Fitting a helical minibinder to a peptidase C51 domain

A surface that mixes hydrophobic side chains, glycine-rich loops and charged groups poses a chemical problem: a binder must cover the nonpolar parts without stripping water from polar groups it cannot then satisfy. Our example is a peptidase C51 domain-containing protein from Brevibacterium, paired with a 67-residue minibinder. All structures and binding effects here are computed and would need experiments to confirm them.

Target sequence: MESDMLKKDLTRSLTHGALAIAIGGGSLLAATGAAQAATPADNTSGTSTQAQAAGEGISRDEIIKRAEDRMAKAPYYSQGQDYFEDYRRDCSGFVSYAWNSGGPGEASFTFVQNGVAHNIGWEELQPGDAVTGPNHIVLVKAVNPDGSFELLEHGGGQSGKEAPNTRHATKDELISQGVGEPIRYNGVG

Starting binder: QYDYILLGMIEYILRLFRRAIANAPSEDIRDRVRRIRRDFEEAVEAGLVDFDYVMKTYRELMRVINQ

This is the structural model for those sequences.
Amino acid sequence: MESDMLKKDLTRSLTHGALAIAIGGGSLLAATGAAQAATPADNTSGTSTQAQAAGEGISRDEIIKRAEDRMAKAPYYSQGQDYFEDYRRDCSGFVSYAWNSGGPGEASFTFVQNGVAHNIGWEELQPGDAVTGPNHIVLVKAVNPDGSFELLEHGGGQSGKEAPNTRHATKDELISQGVGEPIRYNGVG
Amino acid sequence: QYDYILLGMIEYILRLFRRAIANAPSEDIRDRVRRIRRDFEEAVEAGLVDFDYVMKTYRELMRVINQ
């Protein structure tokens, strides 16, 4: 009843064509990530050493810089295909951009599924990590001495079109908002 | 029909159940997670899962494993 039933439902969904639905940054282009599941590790052959040195790691400082650069440009929120700098204009597009993980970006619920990020504990959160949930994701800029967080994120706000912004939140506030899963980009290095 | 995004969210929740059960700090918590999982799986089979159901299940799961 578990994965077999889900697989049947996914097959039906694929035969009905693409749906572009706004679920905290979900995208059918990114959600067809099975086509992006590079069965062969493209970087395992003759370029692997140079690719490891040049392309596989991103520093936490660079992640935060990328997020703040995008915030300074203040793109409006959208879950459509009106990408900004090749990434979606929503919550997971913002985090995908910050991680430089590849446009148009993941959905908030596909980062771990698609091998882009992995789960960590709440106490392991550092600047450049994220907290995700089924409908939203936030990037951690800082962990305060009292354990609360300074966050960078892109939600629609009251108008549905707001630019990326900062906010402060505790663990309990994030959990109550449905953002309960700390994750780390696999390319942090 | 479940749309493509909702199916992805369902798969995500099912993976969270597996991890939560494996890492449960006590049998009491593990059994509470198993109950949430059973109810969710039955709802999926019955075609009753929508966005609100996913979010409600997720918040319940998070409260159990983060208490």
């Amino acid at each position: 009843m578990e994965s077999d039933m889900l697989k049947k439902d996914l097959t039906r969904s694929l035969t009905h064509g693409a749906l572009a639905i706004a679920i905290g940054g979900g995208s059918l282009l990114a959600a067809t990530g099975a086509a992006q599941a590079a069965t062969p590790a493209d970087n395992t052959s003759g370029t692997s050493t140079q690719a490891q040195a040049a392309g596989e790691g991103i520093s936490r400082d660079e992640i935060i810089k990328r997020a703040e650069d995008r915030m300074a440009k203040a793109p409006y929120y959208s879950q459509g295909q009106d990408y900004f700098e090749d990434y979606r204009r929503d919550c997971s597009g913002f985090v995908s951009y910050a991680w430089n993980s590849g446009g148009p970006g993941e959905a908030s619920f596909t980062f771990v599924q698609n091998g882009v990020a992995h789960n960590i504990g709440w106490e392991e959160l550092q600047p450049g990590d994220a907290v995700t949930g089924p409908n939203h994701i936030v990037l951690v800029k800082a962990v305060n001495p009292d354990g609360s967080f300074e966050l960078l994120e892109h939600g629609g706000g009251q108008s549905g079109k707001e630019a990326p912004n900062t906010r402060h939140a505790t663990k309990d506030e994030l959990i109550s908002q449905g953002v309960g899963e700390p994750i780390r980009y696999n390319g942090v290095g | 029909q479940y749309d493509y995004i909702l199916l992805g969210m369902i798969e995500y929740i099912l993976r969270l159940f597996r991890r939560a059960i494996a890492n449960a700090p006590s049998e009491d918590i593990r059994d509470r997670v198993r109950r949430i999982r059973r109810d969710f799986e039955e709802a999926v089979e019955a075609g009753l899962v929508d966005f609100d159901y996913v979010m409600k299940t997720y918040r319940e799961l998070m409260r159990v494993i983060n208490q």

The binder meets the target mainly through helices 1 and 3. Each mutant is built on and compared with the baseline, the best design so far. Substitutions always refer to the binder.

We begin with M9E/Y58K. M9, in helix 1, touches target I23, F109 and P134. Y58, in helix 3, lies against target G133, P134, G178 and G180 and hydrogen-bonds to the backbone of T132 and G180. Predicted binding is far weaker than the baseline's, and no reliable bound arrangement emerges. Both substitutions put charge on a largely nonpolar surface, probably at a high cost in desolvation, though their shares cannot be separated.

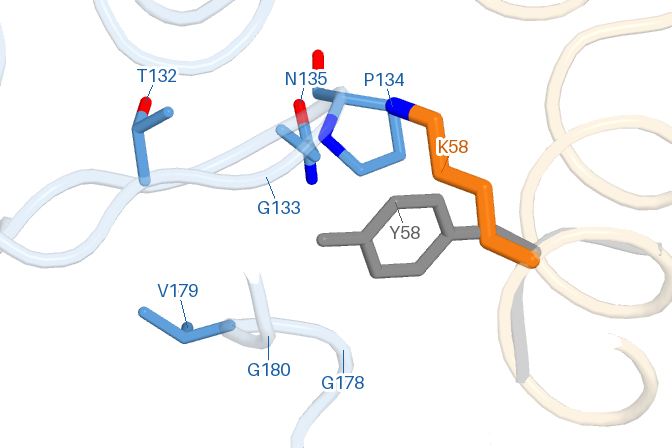
Y58K overlaid on the earlier pose near target G133, P134 and G180, with the old side chain gray, the new one orange and target residues blue. These views use one predicted model apiece and draw its polar contacts as dashes; a bond that most other predictions lack is treated as absent in the text.

In L7I/V44M, L7 of helix 1 starts against target L10, while V44 of helix 2 has no lasting contact. The mutant is predicted to bind about as well as the baseline. The binder repositions, with I7 grazing target L10 and S13 and M44 reaching target L6. One peripheral hydrophobic contact seems to replace another, and neither substitution is kept.

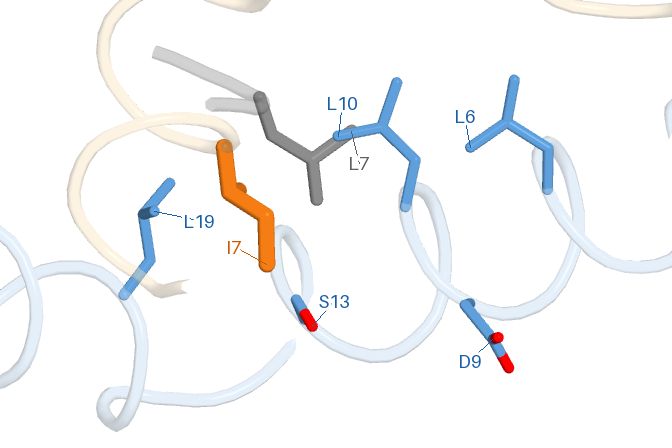
L7I with target L6, L10 and S13.

D3P/Y58F changes a loop aspartate that brushes target S13, along with the tyrosine on the target's glycine-rich loops. With these installed, the model gives a far superior binder, which becomes the baseline. P3 makes no regular contact. F58 loses the hydroxyl's hydrogen bonds but keeps the ring contacts and adds target V179. Binder R15 moves from target Q113 to V112 and forms a salt bridge with E181, binder R59 reaches target S176, and binder M9 leaves target P134. The ring may settle better without a hydroxyl to accommodate, but proline may also help by stiffening the start of helix 1, so the credit belongs to the pair.

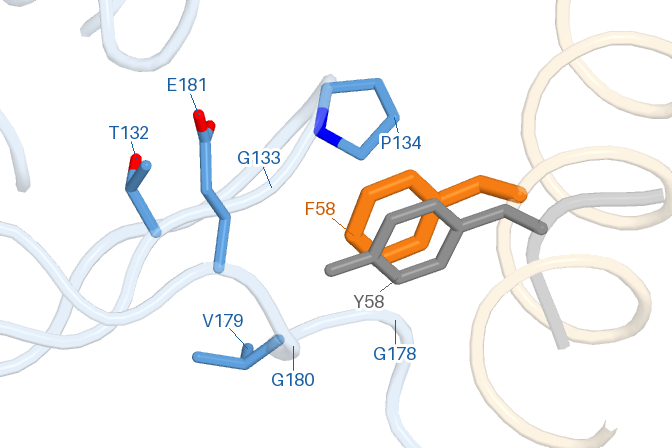
Y58F with target G133, P134, G178, V179 and G180.

Next is E11Q/E41R. E11, in helix 1, touches target L14, and E41, in helix 2, sits against the like-charged target E2. In the prediction, this mutant performs on par with the baseline. Q11 touches target L10 and L14, R41 skims target S3, and binder F51 picks up target L28. Removing an apparent repulsion earns nothing, perhaps because water already screens it, and the baseline stands.

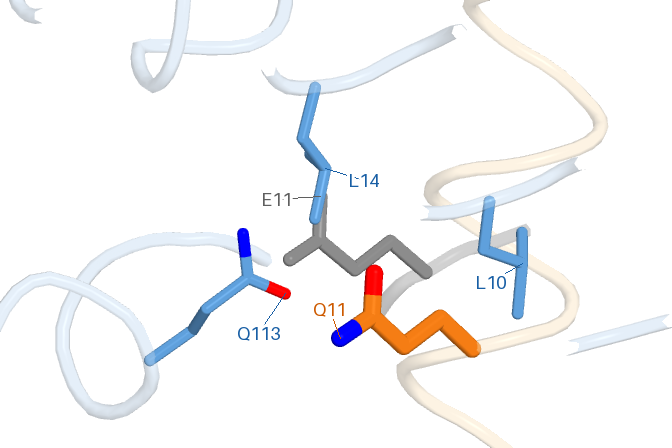
E11Q with target L10, L14 and Q113.

Q1H/L7M alters the terminal glutamine, which has no stable contact, and L7, which now rests on target L10 and S13. The target is expected to find this an essentially unchanged partner, so it is not adopted. The binder sits differently, H1 just reaches target L6, and M7 loses its hold. Position 7 apparently contributes little.

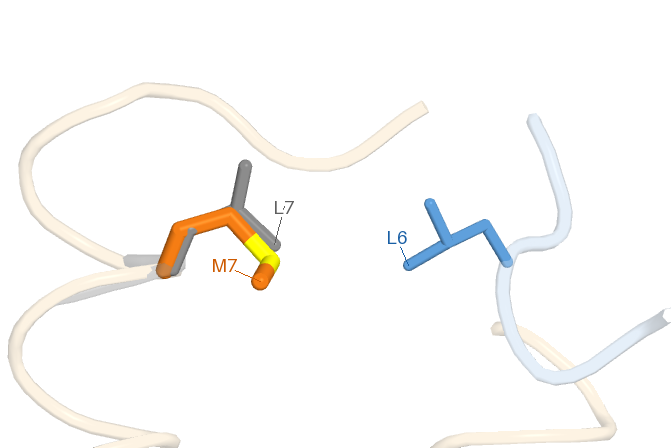
L7M near target L6, with the old binder overlaid on the new pose.

I10F/Y12N changes two helix 1 residues. I10 touches target L10, while Y12 covers target F109, G133, P134 and E181 and hydrogen-bonds to E181. Computed binding weakens sharply, and the binder cannot be placed with any certainty. Asparagine is too short to replace both the ring's packing and the hydroxyl's reach, which is a plausible cause, although the bulkier F10 may also interfere.

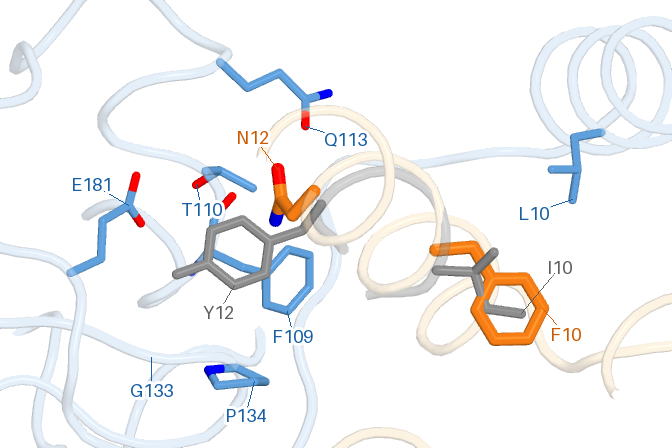
Y12N and I10F overlaid on the earlier pose near target L10, F109, P134 and E181.

In I5D/R37L, I5 of helix 1 begins against target I21, A22 and I23, and R37 of helix 2 only grazes target M1. Modelled binding is much weaker than the baseline's, with no dependable docking position. A carboxylate beside that hydrophobic stretch could be costly to bury, but a contribution from L37 cannot be excluded.

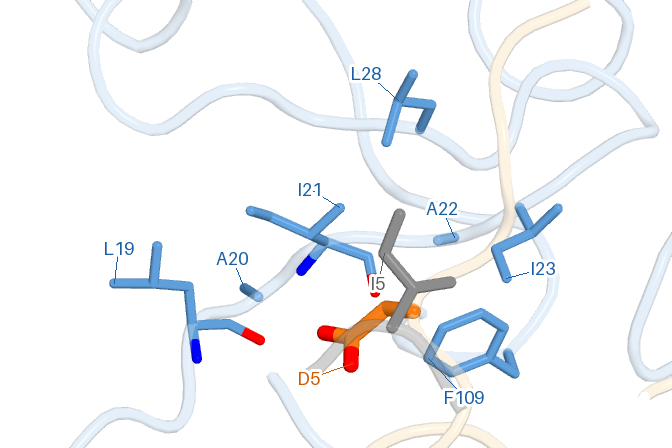
I5D overlaid on the earlier pose near target I21, A22, I23 and F109.

I5Q/L14F replaces the same isoleucine together with binder L14, which lightly touches target E2 and L10 from helix 1. This mutant is predicted to be about as good a binder as the baseline and is set aside. Q5 lies against target F109, F14 meets target L14, and binder M9 regains target P134. Position 5 evidently need not be hydrophobic, which suggests that any harm from aspartate comes from its negative charge or short reach.

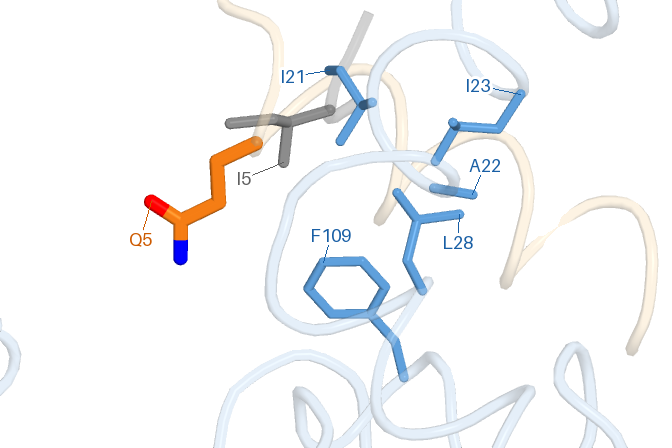
I5Q with target I21, I23 and F109.

Y12W/L16Y enlarges neighboring side chains on helix 1: Y12, which spans target F109, G133, P134 and E181, and L16, which also touches E181. With both installed, the binder is predicted to be greatly inferior, and no convincing complex forms. Tryptophan lacks the tyrosine hydroxyl, and two larger residues may crowd the same patch. Both replacements of Y12 accompany large losses, though neither is tested alone.

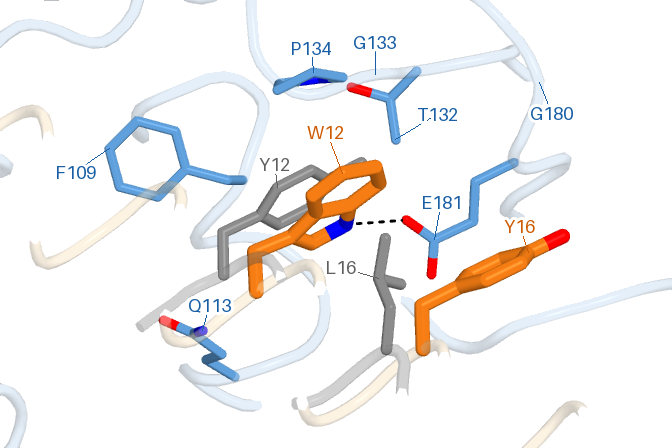
Y12W and L16Y with target F109, P134 and E181.

L7V/R37K shortens L7, which contacts target L10 and S13, and swaps the cation that brushes target M1. Against the target, its computed performance matches the baseline's, which stays in place. V7 touches target L14, and K37 makes no persistent contact. Conservative changes at these peripheral positions appear to matter little.

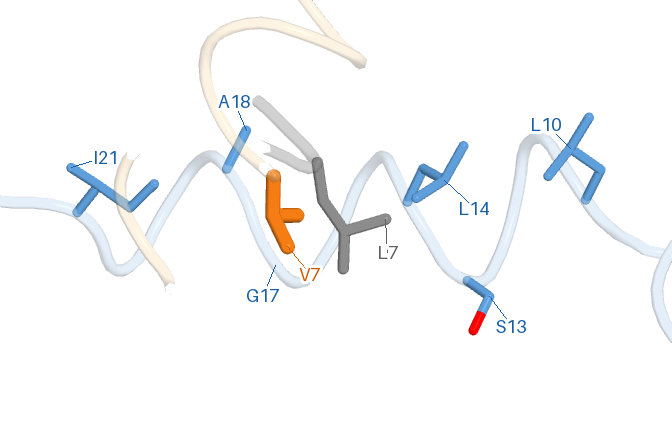
L7V with target L10, S13 and L14.

M55T/N66D acts on helix 3. M55 lies across target P134, N135 and G178, while N66 rests against target K171 and I175 and hydrogen-bonds to W122 and K171. The target is predicted to find this a looser partner. T55 trades its packing for a hydrogen bond to target N135, which binder F51 no longer touches. D66 keeps its packing and forms a salt bridge with K171, but loses the bond to W122. The new polar interactions probably do not repay what is given up, since they must compete with water.

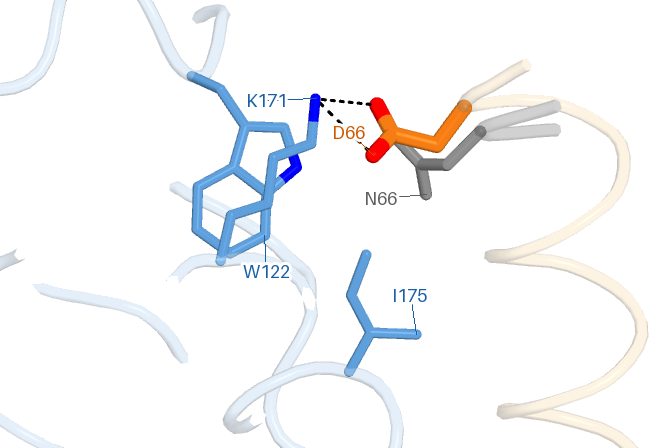
N66D with target W122, K171 and I175.

L16N/R18G shrinks two helix 1 residues, L16 against target E181 and R18 at the fringe of target E2. Predicted binding holds steady, and the baseline is retained. N16 only grazes E181, and G18 has no regular partner. Binder R15 shifts from target V112 to Q113 and gives up its salt bridge with E181, while binder R19 forms one. F58 loses target V179. The exchange of arginines may cushion the change, and position 16 seems to tolerate a small polar residue.

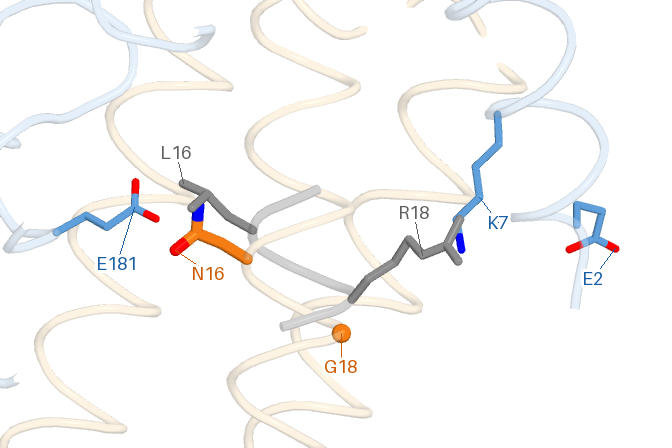
L16N and R18G with target E2, K7 and E181.

In E11N/R19T, E11 starts against target L14, and R19, also in helix 1, touches and hydrogen-bonds to target N119. Computed binding is level with the baseline's, so neither substitution is carried forward. N11 still touches target L14, but T19 loses contact. The bond to N119 therefore looks dispensable, as exposed hydrogen bonds often are.

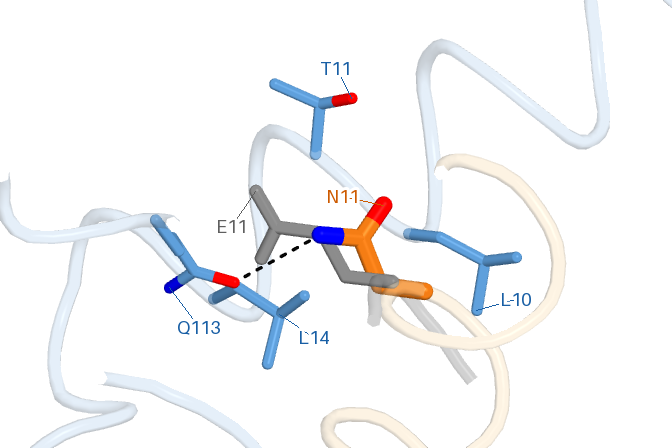
E11N with target L10, L14 and Q113.

Y4P/I5R changes the start of helix 1, where Y4 touches target A18 and I5 touches target I21, A22 and I23. This mutant is predicted to be a better binder and becomes the baseline. The binder reorients, and P4 has no sustained contact. R5 lies against target F109 and hydrogen-bonds to N135, while binder M9 recovers target P134. Glutamine at position 5 also reaches F109 without a gain, so arginine's added bond to N135 may be what helps. Proline's influence on the helix start could matter too.

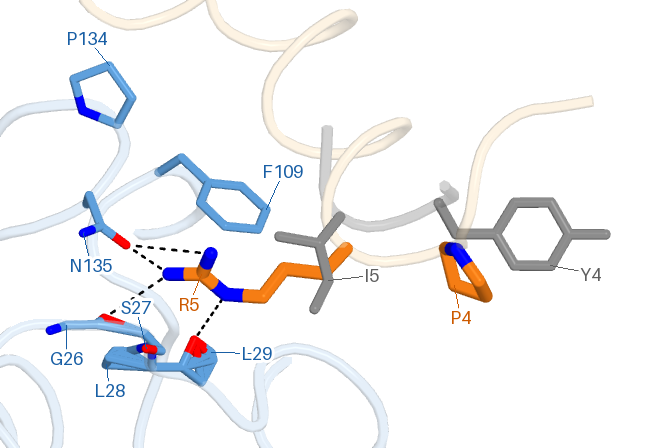
I5R and Y4P with target L28, F109, P134 and N135.

E11Q/E41Q neutralizes glutamates in helices 1 and 2, neither of which now contacts the target consistently. The modelled binder proves equivalent to the baseline, and the substitutions are dropped. Its placement changes, but neither glutamine engages the target, as we might expect of positions outside the interface.

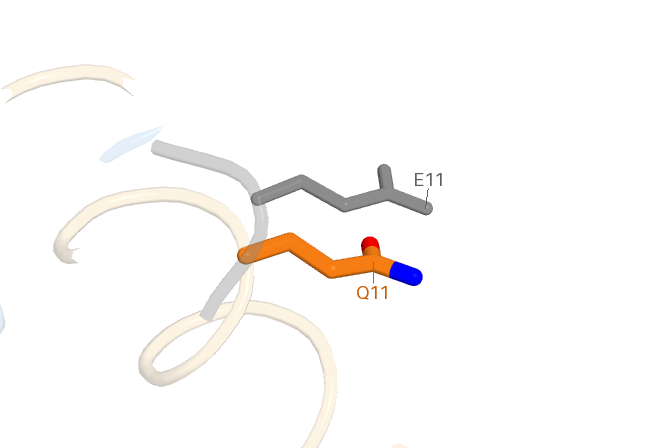
E11Q, with no target residue close enough to be drawn.

The best design overall carries D3P/Y4P/I5R/Y58F. It has a confidently modelled interface and is predicted to bind far better than the starting binder.

Final binder: QYPPRLLGMIEYILRLFRRAIANAPSEDIRDRVRRIRRDFEEAVEAGLVDFDYVMKTFRELMRVINQ

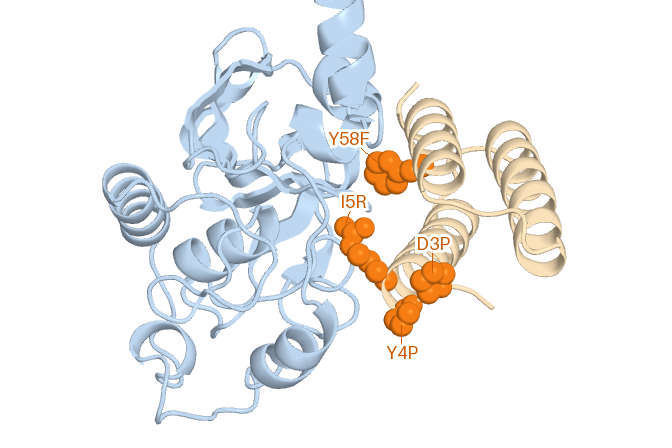
The final complex, with the target pale blue, the binder pale orange and side chains that differ from the start as orange spheres.

The predictions favor a binder that surrounds the target's G133–N135 loop and covers its G178–E181 stretch. From helix 1, they favor a long hydrogen-bond donor such as arginine at position 5 for target F109 and N135, a hydrophobic M9 beside it, and Y12 to lie on F109 and P134 while bonding to E181. From helix 3, they favor phenylalanine at 58 against the target's glycines, supported by nonpolar F51, V54, M55 and M62, with N66 bonding to target W122 and K171. Binder positions 7, 11, 19 and 41 look permissive.

Because the substitutions come in pairs, the warnings are provisional. The predictions argue against charges at binder positions 9 and 58, aspartate at 5, replacing Y12, adding bulk at 12 and 16 together, and trading the contacts of M55 and N66 for a new hydrogen bond and salt bridge.